# An antibody Fv against phenol acid carboxylase

The starting design is an antibody Fv that sits across a group of strands, and the loops beside them, on a eukaryotic phenol acid carboxylase. All structures and binding outcomes here come from computation, not from measurement.

Target: MPVLPSVESTSFNADLRNRHLIYDYAAHDGNGDPEKWRYEMWFYNEDRIVYAIHGGPMAGRKNFQTATYQCIRPGELWQCNWLEETGTICSLVYDIPNKRITTLLGFSKGHWIAFL

Starting design: VH: QVQLQESGPGLVKPSETLSLTCTVSGGSSDLGFSSWIRQPPGKGLEWIGYILVDPLKNYNPSLKSRVTISVDTAKNQFSLNLNSVTAADTAVYYCAREGLLPTSDGGSGRAMDVWGQGTPVTVSS VL: DIVMTQSPLSLPVTPGEPASMSCRSSQSLLSGDGRNYLDWYLQKPGQSPQLLIYLASNRASGVSDRFSGSGSGTNFTLKISRVEAEDVGVYYCMQDAQSSDTFGPGTKVDIK

The predicted pose of the binder on its target:
């Protein structure tokens, strides 16, 4: 595994450090009915993300993971990436002024990409 | 490299609150599941609870009404408060940390891979 | 609550010989992710517990390859391929499959 440099602390401190987000994905259940998947996230420090999942197929999970943060536009737009405990790739784009989250999931066990 | 040390009074009177602190030193990251475990004299281990961050915590259901675990990241400490103690709360109290442990499939597990030395607490008049 | 049991509760051993002990749970520890949430700990006389095995079969860092864990669901085994005097102590299994953790009662390993 390549070792990536840590994100610059000044930008991380200004935009992300200790931010606590609660958000919903507009998703669908196994019957195709609308369902909100509620997530709770902490950008804890430059190397760590904390999450708790309250709705959806992963409801009940809470953990921390090594995270990679990339500042796209200071004060505005960040990409936040981690692997969940089962190896699922999570890549989250956070639009701070518009209060929006978009997440790409890559499932490790023979699964495809999901957009949330 | 992470090291844990329990501190607190060794003697507590019945009906009072037992307060213990675990100090975390070493390591490249200070985040982990911070746990308390106890062992009454001559008996096995009993899990008390853990905290990851303030709202993410769980307690042993048999102790839940009396237990509070909290974290102070500025001091690299986490603490245990156990209210209304009785002689049944006499035990050695351990703190422990759960880090991320690798698995061969690229994922991770968690287990208590670092323990403190333990601190004996007696509940007596 | 998940009830954990261990057998035997006392296991006299001879150095150089193999040893085996088991752990059972009242509910399956196999999660929907395909992993068994069962850990093993050793508490040597006068010491704090130390992690041996996590997720049923993964050895912790620094643990001798004489130790191996196996099993799935409700029935788990810890084996020592060749007992040494330093292996004396109490071996605890612990479930981490739910929001609360539960230790088994322990298997005490002593030299005969």
């Amino acid at each position: 595994m390549p070792v990536l440099p840590s994100v610059e602390s000044t930008s991380f401190n200004a935009d992300l450090r200790n931010r606590h987000l609660i958000y919903d994905y507009a998703a669908h259940d196994g019957n195709g009915d609308p369902e909100k998947w509620r997530y709770e996230m902490w950008f804890y420090n430059e190397d760590r993300i904390v999450y708790a999942i309250h709705g959806g197929p992963m409801a009940g999970r809470k953990n921390f993971q090594t995270a990679t943060y990339q500042c796209i536009r200071p004060g505005e737009l960040w990409q936040c990436n981690w692997l969940e405990e089962t190896g699922t790739i999570c890549s989250l784009v956070y639009d701070i002024p518009n209060k929006r989250i978009t997440t790409l999931l890559g499932f490790s066990k023979g699964h495809w990409i999901a957009f949330l | 490299q992470v090291q844990l040390q329990e501190s607190g009074p060794g003697l507590v009177k019945p009906s009072e609150t037992l307060s213990l602190t675990c100090t975390v030193s070493g390591g490249s990251s200070d985040l982990g599941f911070s746990s308390w475990i106890r062992q009454p004299p001559g008996k096995g281990l009993e899990w008390i609870g853990y905290i990851l961050v303030d709202p993410l915590k769980n307690y042993n259901p048999s102790l839940k009404s009396r237990v509070t675990i909290s974290v102070d990241t500025a001091k690299n400490q986490f603490s245990l408060n156990l209210n209304s103690v009785t002689a049944a709360d006499t035990a050695v109290y351990y703190c422990a940390r759960e880090g991320l442990l690798p698995t061969s499939d690229g994922g991770s597990g968690r287990a208590m891979d670092v323990w403190g030395q333990g601190t004996p607490v007696t509940v007596s008049s | 609550d998940i009830v954990m049991t261990q057998s035997p509760l006392s296991l006299p051993v001879t150095p150089g010989e193999p040893a085996s002990m088991s752990c059972r749970s009242s509910q399956s520890l196999l999660s929907g992710d395909g992993r068994n949430y069962l850990d093993w700990y050793l508490q040597k006389p006068g010491q704090s517990p130390q992690l041996l095995i996590y997720l049923a079969s993964n050895r912790a860092s620094g643990v001798s390859d004489r130790f191996s864990g196996s099993g799935s669901g409700t029935n788990f085994t810890l084996k020592i391929s060749r007992v040494e005097a330093e292996d004396v102590g109490v071996y605890y299994c612990m479930q981490d499959a739910q929001s609360s953790d539960t230790f088994g009662p322990g298997t005490k390993v002593d030299i005969k």

Numbering is sequential along each chain. Antibody residues are marked heavy-chain or light-chain, and unmarked residues belong to the target.

Heavy-chain L31 and F33 in CDR-H1 lie against Y44, R48, N63 and F64. In CDR-H2, heavy-chain L52, V53, P55 and L56 cover a largely hydrophobic patch that includes W42, Y44, V50, A52 and F64. CDR-H3 reaches F64 and E85, and CDR-L1 meets E85 and T86. Each mutant is built on the running best and compared with it.

## Heavy-chain L56E + S108R

Heavy-chain L56 rests on W42, A52 and K62, while heavy-chain S108 in CDR-H3 shares a backbone hydrogen bond with E85. Predicted affinity is far lower, and the mutant cannot be placed with confidence. A carboxylate probably suits the hydrophobic patch poorly, though this pair alone cannot separate the two substitutions.

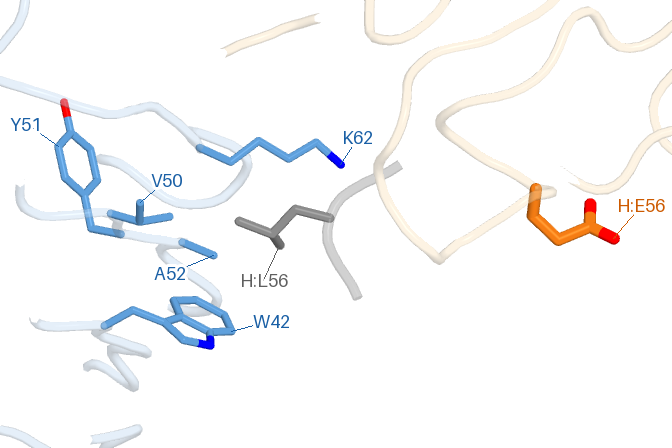
Heavy-chain L56E overlaid on the earlier pose near W42, A52 and K62, with the old side chain gray, the new one orange and the target blue. Only one of the repeated predictions is pictured each time, with dashes for its possible hydrogen bonds; only those that persist from model to model count as bonds in the text.

## Heavy-chain S108R

Now the serine that bonds to the E85 backbone changes alone. The mutant comes out behind in the prediction. Arginine makes backbone bonds to E84 and E85 but no salt bridge, and heavy-chain L31 leaves F64. The smaller setback suggests that heavy-chain L56E added a cost of its own before.

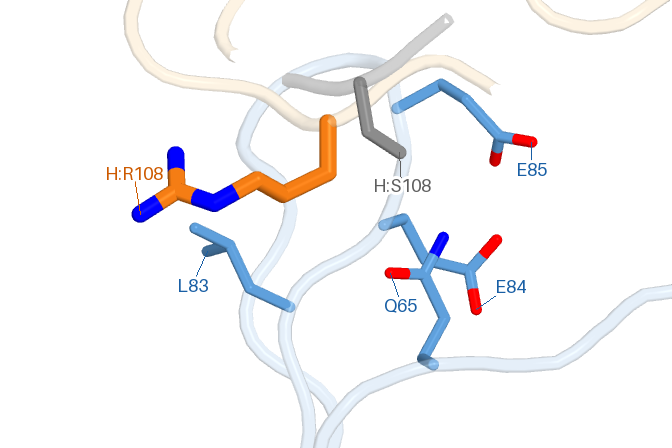
Heavy-chain S108R near Q65, L83, E84 and E85.

## Heavy-chain L31I + G109T

Heavy-chain L31 touches Y44, R48 and F64, whereas heavy-chain G109 in CDR-H3 has no steady partner. The pair is predicted to strengthen binding and becomes the running best. Isoleucine keeps Y44 and F64, and threonine only grazes E85. These contacts do not explain the gain, although threonine may stiffen the loop.

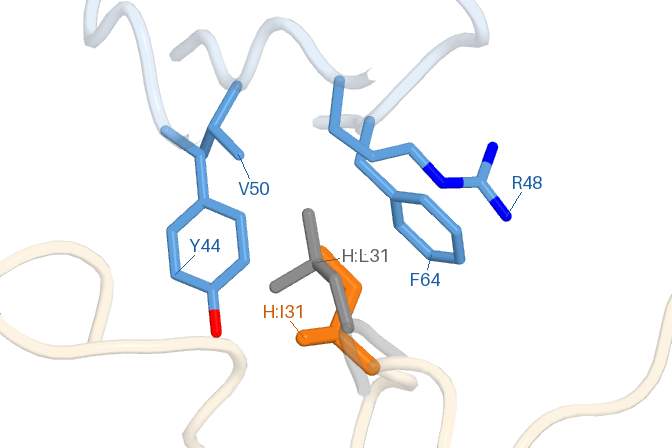
Heavy-chain L31I beside Y44, R48, V50 and F64.

## Heavy-chain P55V

This CDR-H2 proline touches only W42. With valine, predicted affinity is higher, and the substitution is kept. Its branched side chain reaches Y44 and V50 as well as W42, probably filling the hydrophobic patch better. Nearby, heavy-chain V53 gains F64, and heavy-chain I31 trades its packing for a backbone hydrogen bond to R48.

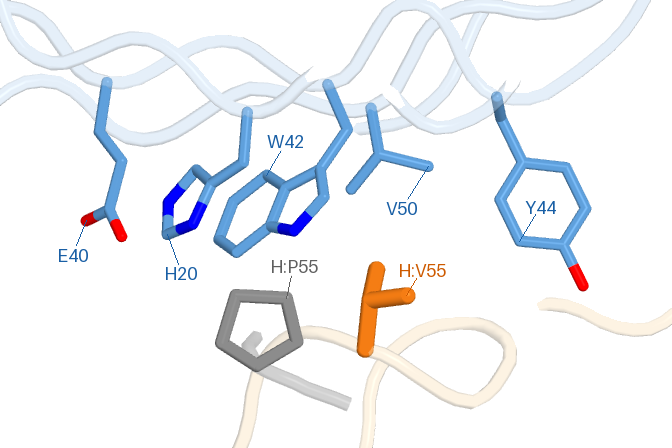
Heavy-chain P55V among H20, E40, W42, Y44 and V50.

## Heavy-chain D30V

Heavy-chain D30 in CDR-H1 forms a salt bridge with R48. Predicted affinity is about the same, so the aspartate stays. Valine finds no steady contact, and the bond from heavy-chain I31 to R48 also goes. These links appear to add little, perhaps because water competes for them.

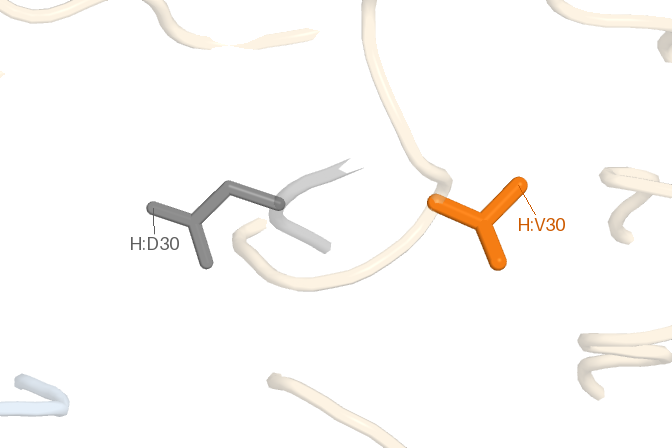
Heavy-chain D30V, with the old binder overlaid on the new pose and no target residue close enough to draw.

## Heavy-chain R110F

Heavy-chain R110 in CDR-H3 lies against F64 and pairs with the charge of E85. Replacing it is predicted to weaken binding greatly. Phenylalanine still meets F64 but cannot form the salt bridge. The heavy-chain I31 bond to R48 goes too, but that loss was tolerated before, leaving the salt bridge as the likelier cause.

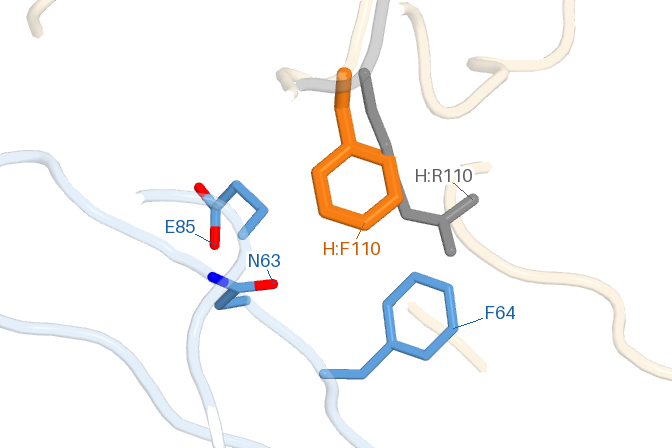
Heavy-chain R110F beside N63, F64 and E85.

## Heavy-chain F33Y + G107L, light-chain R35G

In the running best, heavy-chain F33 touches K62, heavy-chain G107 in CDR-H3 grazes E85, and light-chain R35 in CDR-L1 rests on T86. The mutant falls far behind in the prediction. Tyrosine adds a hydrogen bond to the K62 backbone and leucine reaches T86, while glycine loses contact. Heavy-chain R110, though unchanged, loses its E85 salt bridge, which may outweigh the additions.

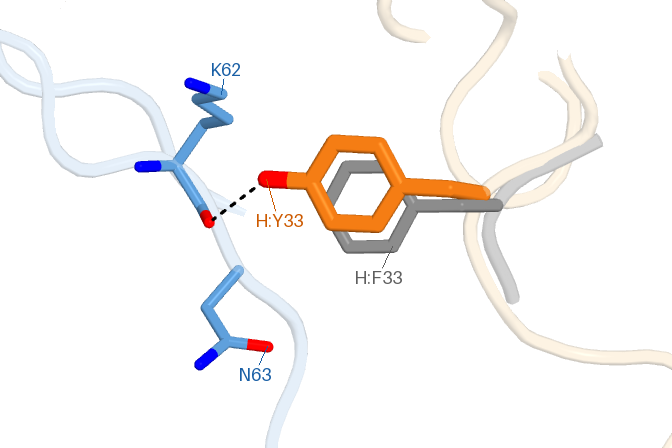
Heavy-chain F33Y beside K62 and N63.

## Heavy-chain S108G + R110L

Both original residues hold E85, serine through the backbone and arginine through charge. Predicted affinity is much lower. The Fv adopts a different pose, with glycine bonded to the F64 backbone and leucine against V50, K62 and N63. Losing these links to E85 plausibly unseats CDR-H3.

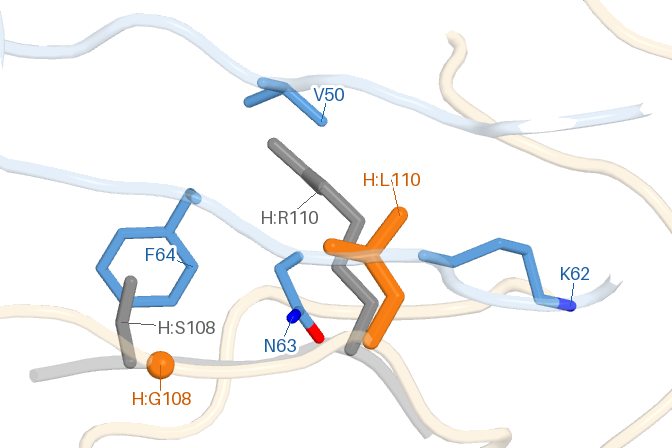
Heavy-chain S108G + R110L near V50, K62, N63 and F64, with the old binder overlaid on the new pose.

## Heavy-chain L52K + R110W

Heavy-chain L52 nestles among V50, K62, N63 and F64, and heavy-chain R110 spans F64 and E85. Together the substitutions are predicted to weaken binding sharply. Lysine merely brushes K62, while tryptophan hydrogen-bonds to N63. Both hydrophobic packing and the salt bridge are lost, and either could be responsible.

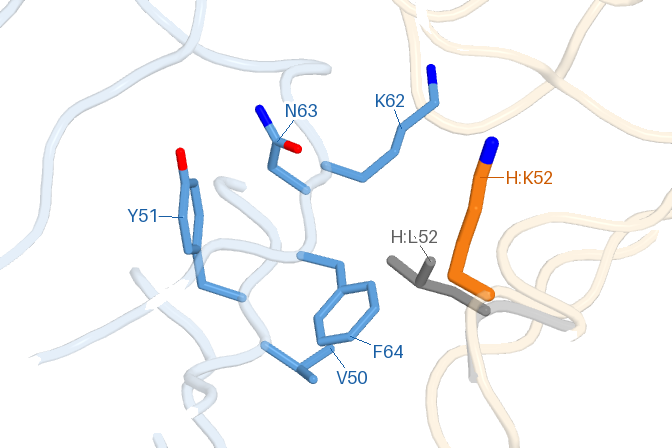
Heavy-chain L52K near V50, Y51, K62, N63 and F64.

## Heavy-chain L100N + G107R + R110T

In CDR-H3, heavy-chain L100 and G107 skim E85, the salt-bridge partner of heavy-chain R110. This combination comes out behind in the prediction. Asparagine has no steady contact, and threonine only brushes N63. The new arginine hydrogen-bonds to the T86 backbone and the target's S108, but approaches the like charge of K109. Its bonds may partly offset the missing salt bridge.

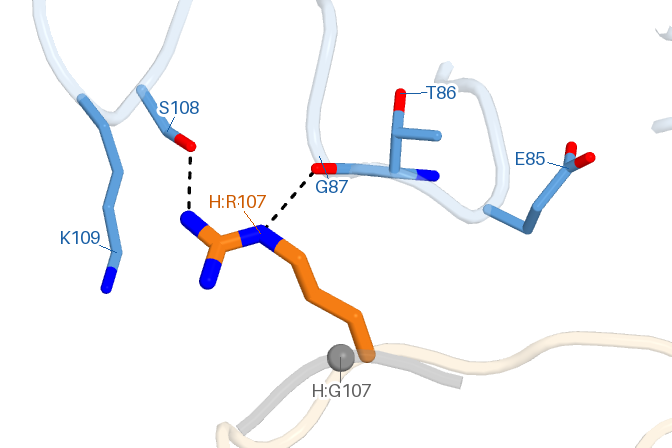
Heavy-chain G107R near the target's E85, T86, G87, S108 and K109.

## Heavy-chain R110Y + M112I, light-chain D96T

Heavy-chain R110 pairs with E85, and heavy-chain M112 has no steady contact. Light-chain D96 in CDR-L3 makes a salt bridge with K62 and a backbone bond to R61. Predicted affinity is far lower. Tyrosine grazes N63 and F64, isoleucine stays out of contact, and threonine makes a backbone bond to K62. A new pairing of light-chain D33 with R61 apparently cannot replace the lost salt bridges.

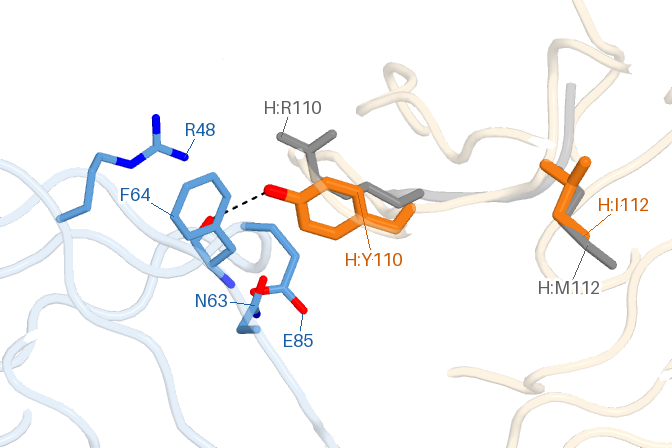
Heavy-chain R110Y + M112I, shown with R48, N63, F64 and E85.

## Heavy-chain L56M, light-chain D33I

Heavy-chain L56 covers W42, A52 and K62, while light-chain D33 in CDR-L1 touches M58 and T86. The prediction puts this mutant well behind. The pose shifts, and methionine leaves W42 to lie along E40, V50, Y51 and A52. Isoleucine keeps the old partners and adds E85. The shift may spoil the fit, but neither substitution is isolated.

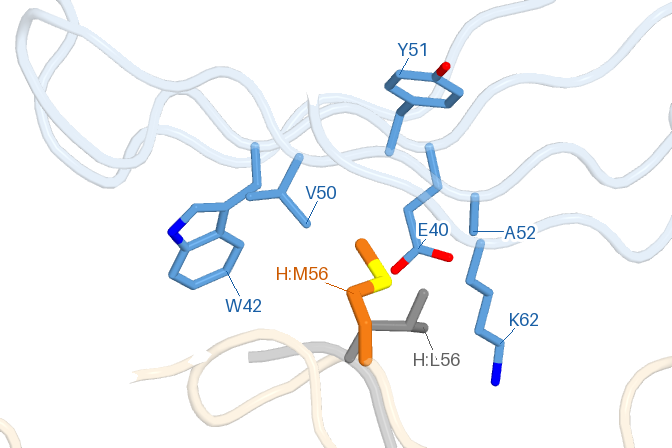
Heavy-chain L56M among E40, W42, V50, Y51, A52 and K62.

## Heavy-chain L56V + R110Y

This mutant shortens the leucine on W42, A52 and K62 and replaces the arginine on F64 and E85. It is predicted to weaken binding severely. Valine retains W42 and A52, and tyrosine hydrogen-bonds to the F64 backbone. The missing salt bridge could account for the drop, so valine's own effect is unclear.

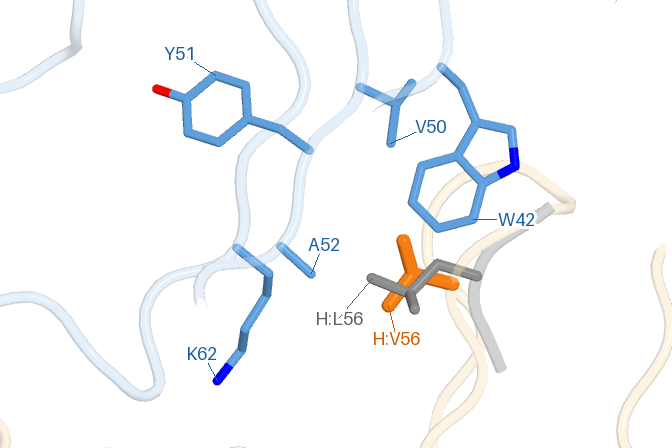
Heavy-chain L56V near W42, V50, Y51, A52 and K62.

## Heavy-chain I31M + L52V + L100R

Heavy-chain I31 has a backbone bond to R48, heavy-chain L52 touches V50, K62, N63 and F64, and heavy-chain L100 skims E85. The mutant comes out ahead in the prediction and becomes the running best. Methionine lies against R48, valine keeps V50 and F64, and arginine still only grazes E85. Heavy-chain F33 gains N63, and heavy-chain L56 moves from K62 to V50. The smaller valine may let its neighbors settle, but the credit cannot be divided.

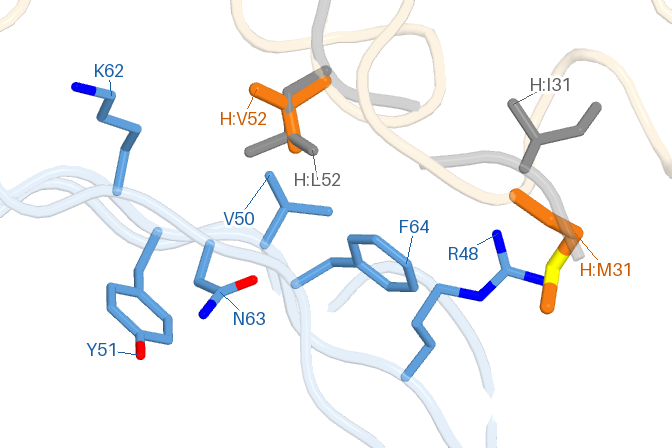
Heavy-chain I31M + L52V, shown with R48, V50, Y51, K62, N63 and F64.

## Light-chain Q98G

This CDR-L3 glutamine bonds to K62 through its backbone. Predicted affinity is essentially unchanged, and the glutamine stays. Glycine makes the same bond, so the side chain seems dispensable.

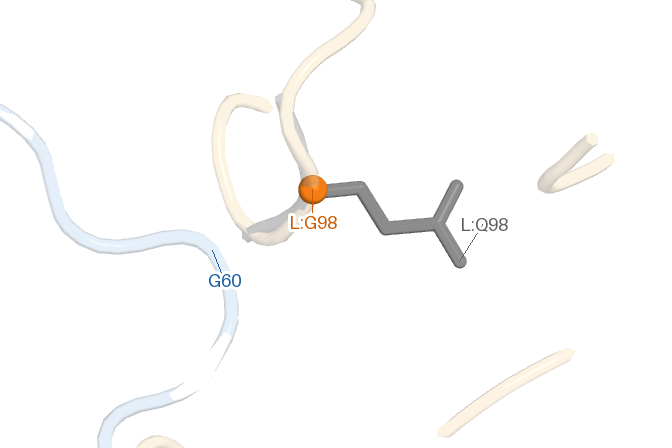
Light-chain Q98G near G60.

## Heavy-chain F33Y + D54E

Heavy-chain F33 lies across K62, N63 and F64, and heavy-chain D54 in CDR-H2 touches and hydrogen-bonds to Y44. Predicted affinity is lower. Glutamate preserves the Y44 contacts, but tyrosine keeps only F64, and CDR-H1 lets go of R48. The heavy-chain R110 salt bridge breaks, as in the other mutant with this tyrosine, hinting that the added hydroxyl disturbs the site.

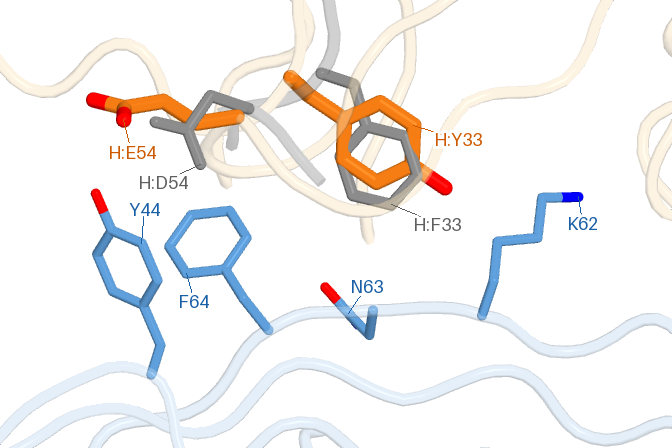
Heavy-chain F33Y + D54E near Y44, K62, N63 and F64.

## What this target wants from a binder

The best design carries heavy-chain L31M + L52V + P55V + L100R + G109T with the original light chain. Its interface is modelled with confidence, and its predicted affinity is far higher than at the start.

Final design: VH: QVQLQESGPGLVKPSETLSLTCTVSGGSSDMGFSSWIRQPPGKGLEWIGYIVVDVLKNYNPSLKSRVTISVDTAKNQFSLNLNSVTAADTAVYYCAREGRLPTSDGGSTRAMDVWGQGTPVTVSS VL: DIVMTQSPLSLPVTPGEPASMSCRSSQSLLSGDGRNYLDWYLQKPGQSPQLLIYLASNRASGVSDRFSGSGSGTNFTLKISRVEAEDVGVYYCMQDAQSSDTFGPGTKVDIK

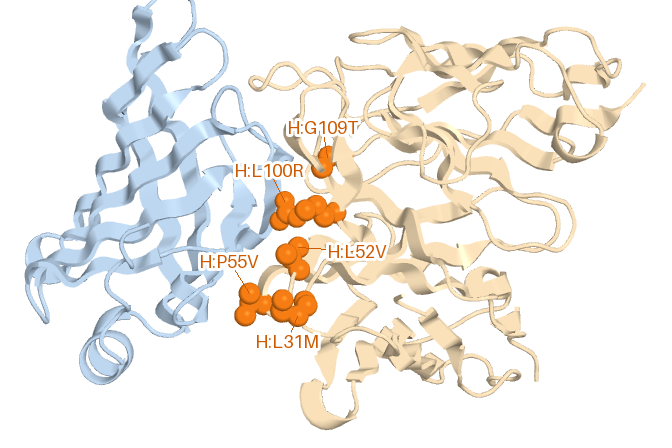
The final complex, with the target pale blue, the binder pale orange and the changed side chains as orange spheres.

The predictions favor a hydrophobic CDR-H2 over W42, Y44, V50, A52 and F64, with valines at heavy-chain 52, 53 and 55 and leucine at 56. Valine at heavy-chain 55 is the only gain traced to a single substitution. They also favor phenylalanine at heavy-chain 33, a small residue such as serine at heavy-chain 108, and above all arginine at heavy-chain 110 to span F64 and E85. Every mutant lacking that arginine falls behind.

The light chain adds backbone bonds and a salt bridge from light-chain D96 to K62, which is changed only alongside other residues. The side chains at heavy-chain 30 and light-chain 98 appear to matter little. The predictions argue against charges at heavy-chain 52 or 56, tyrosine at heavy-chain 33 (all seen only in combinations), and new contacts that come at the expense of the E85 salt bridge.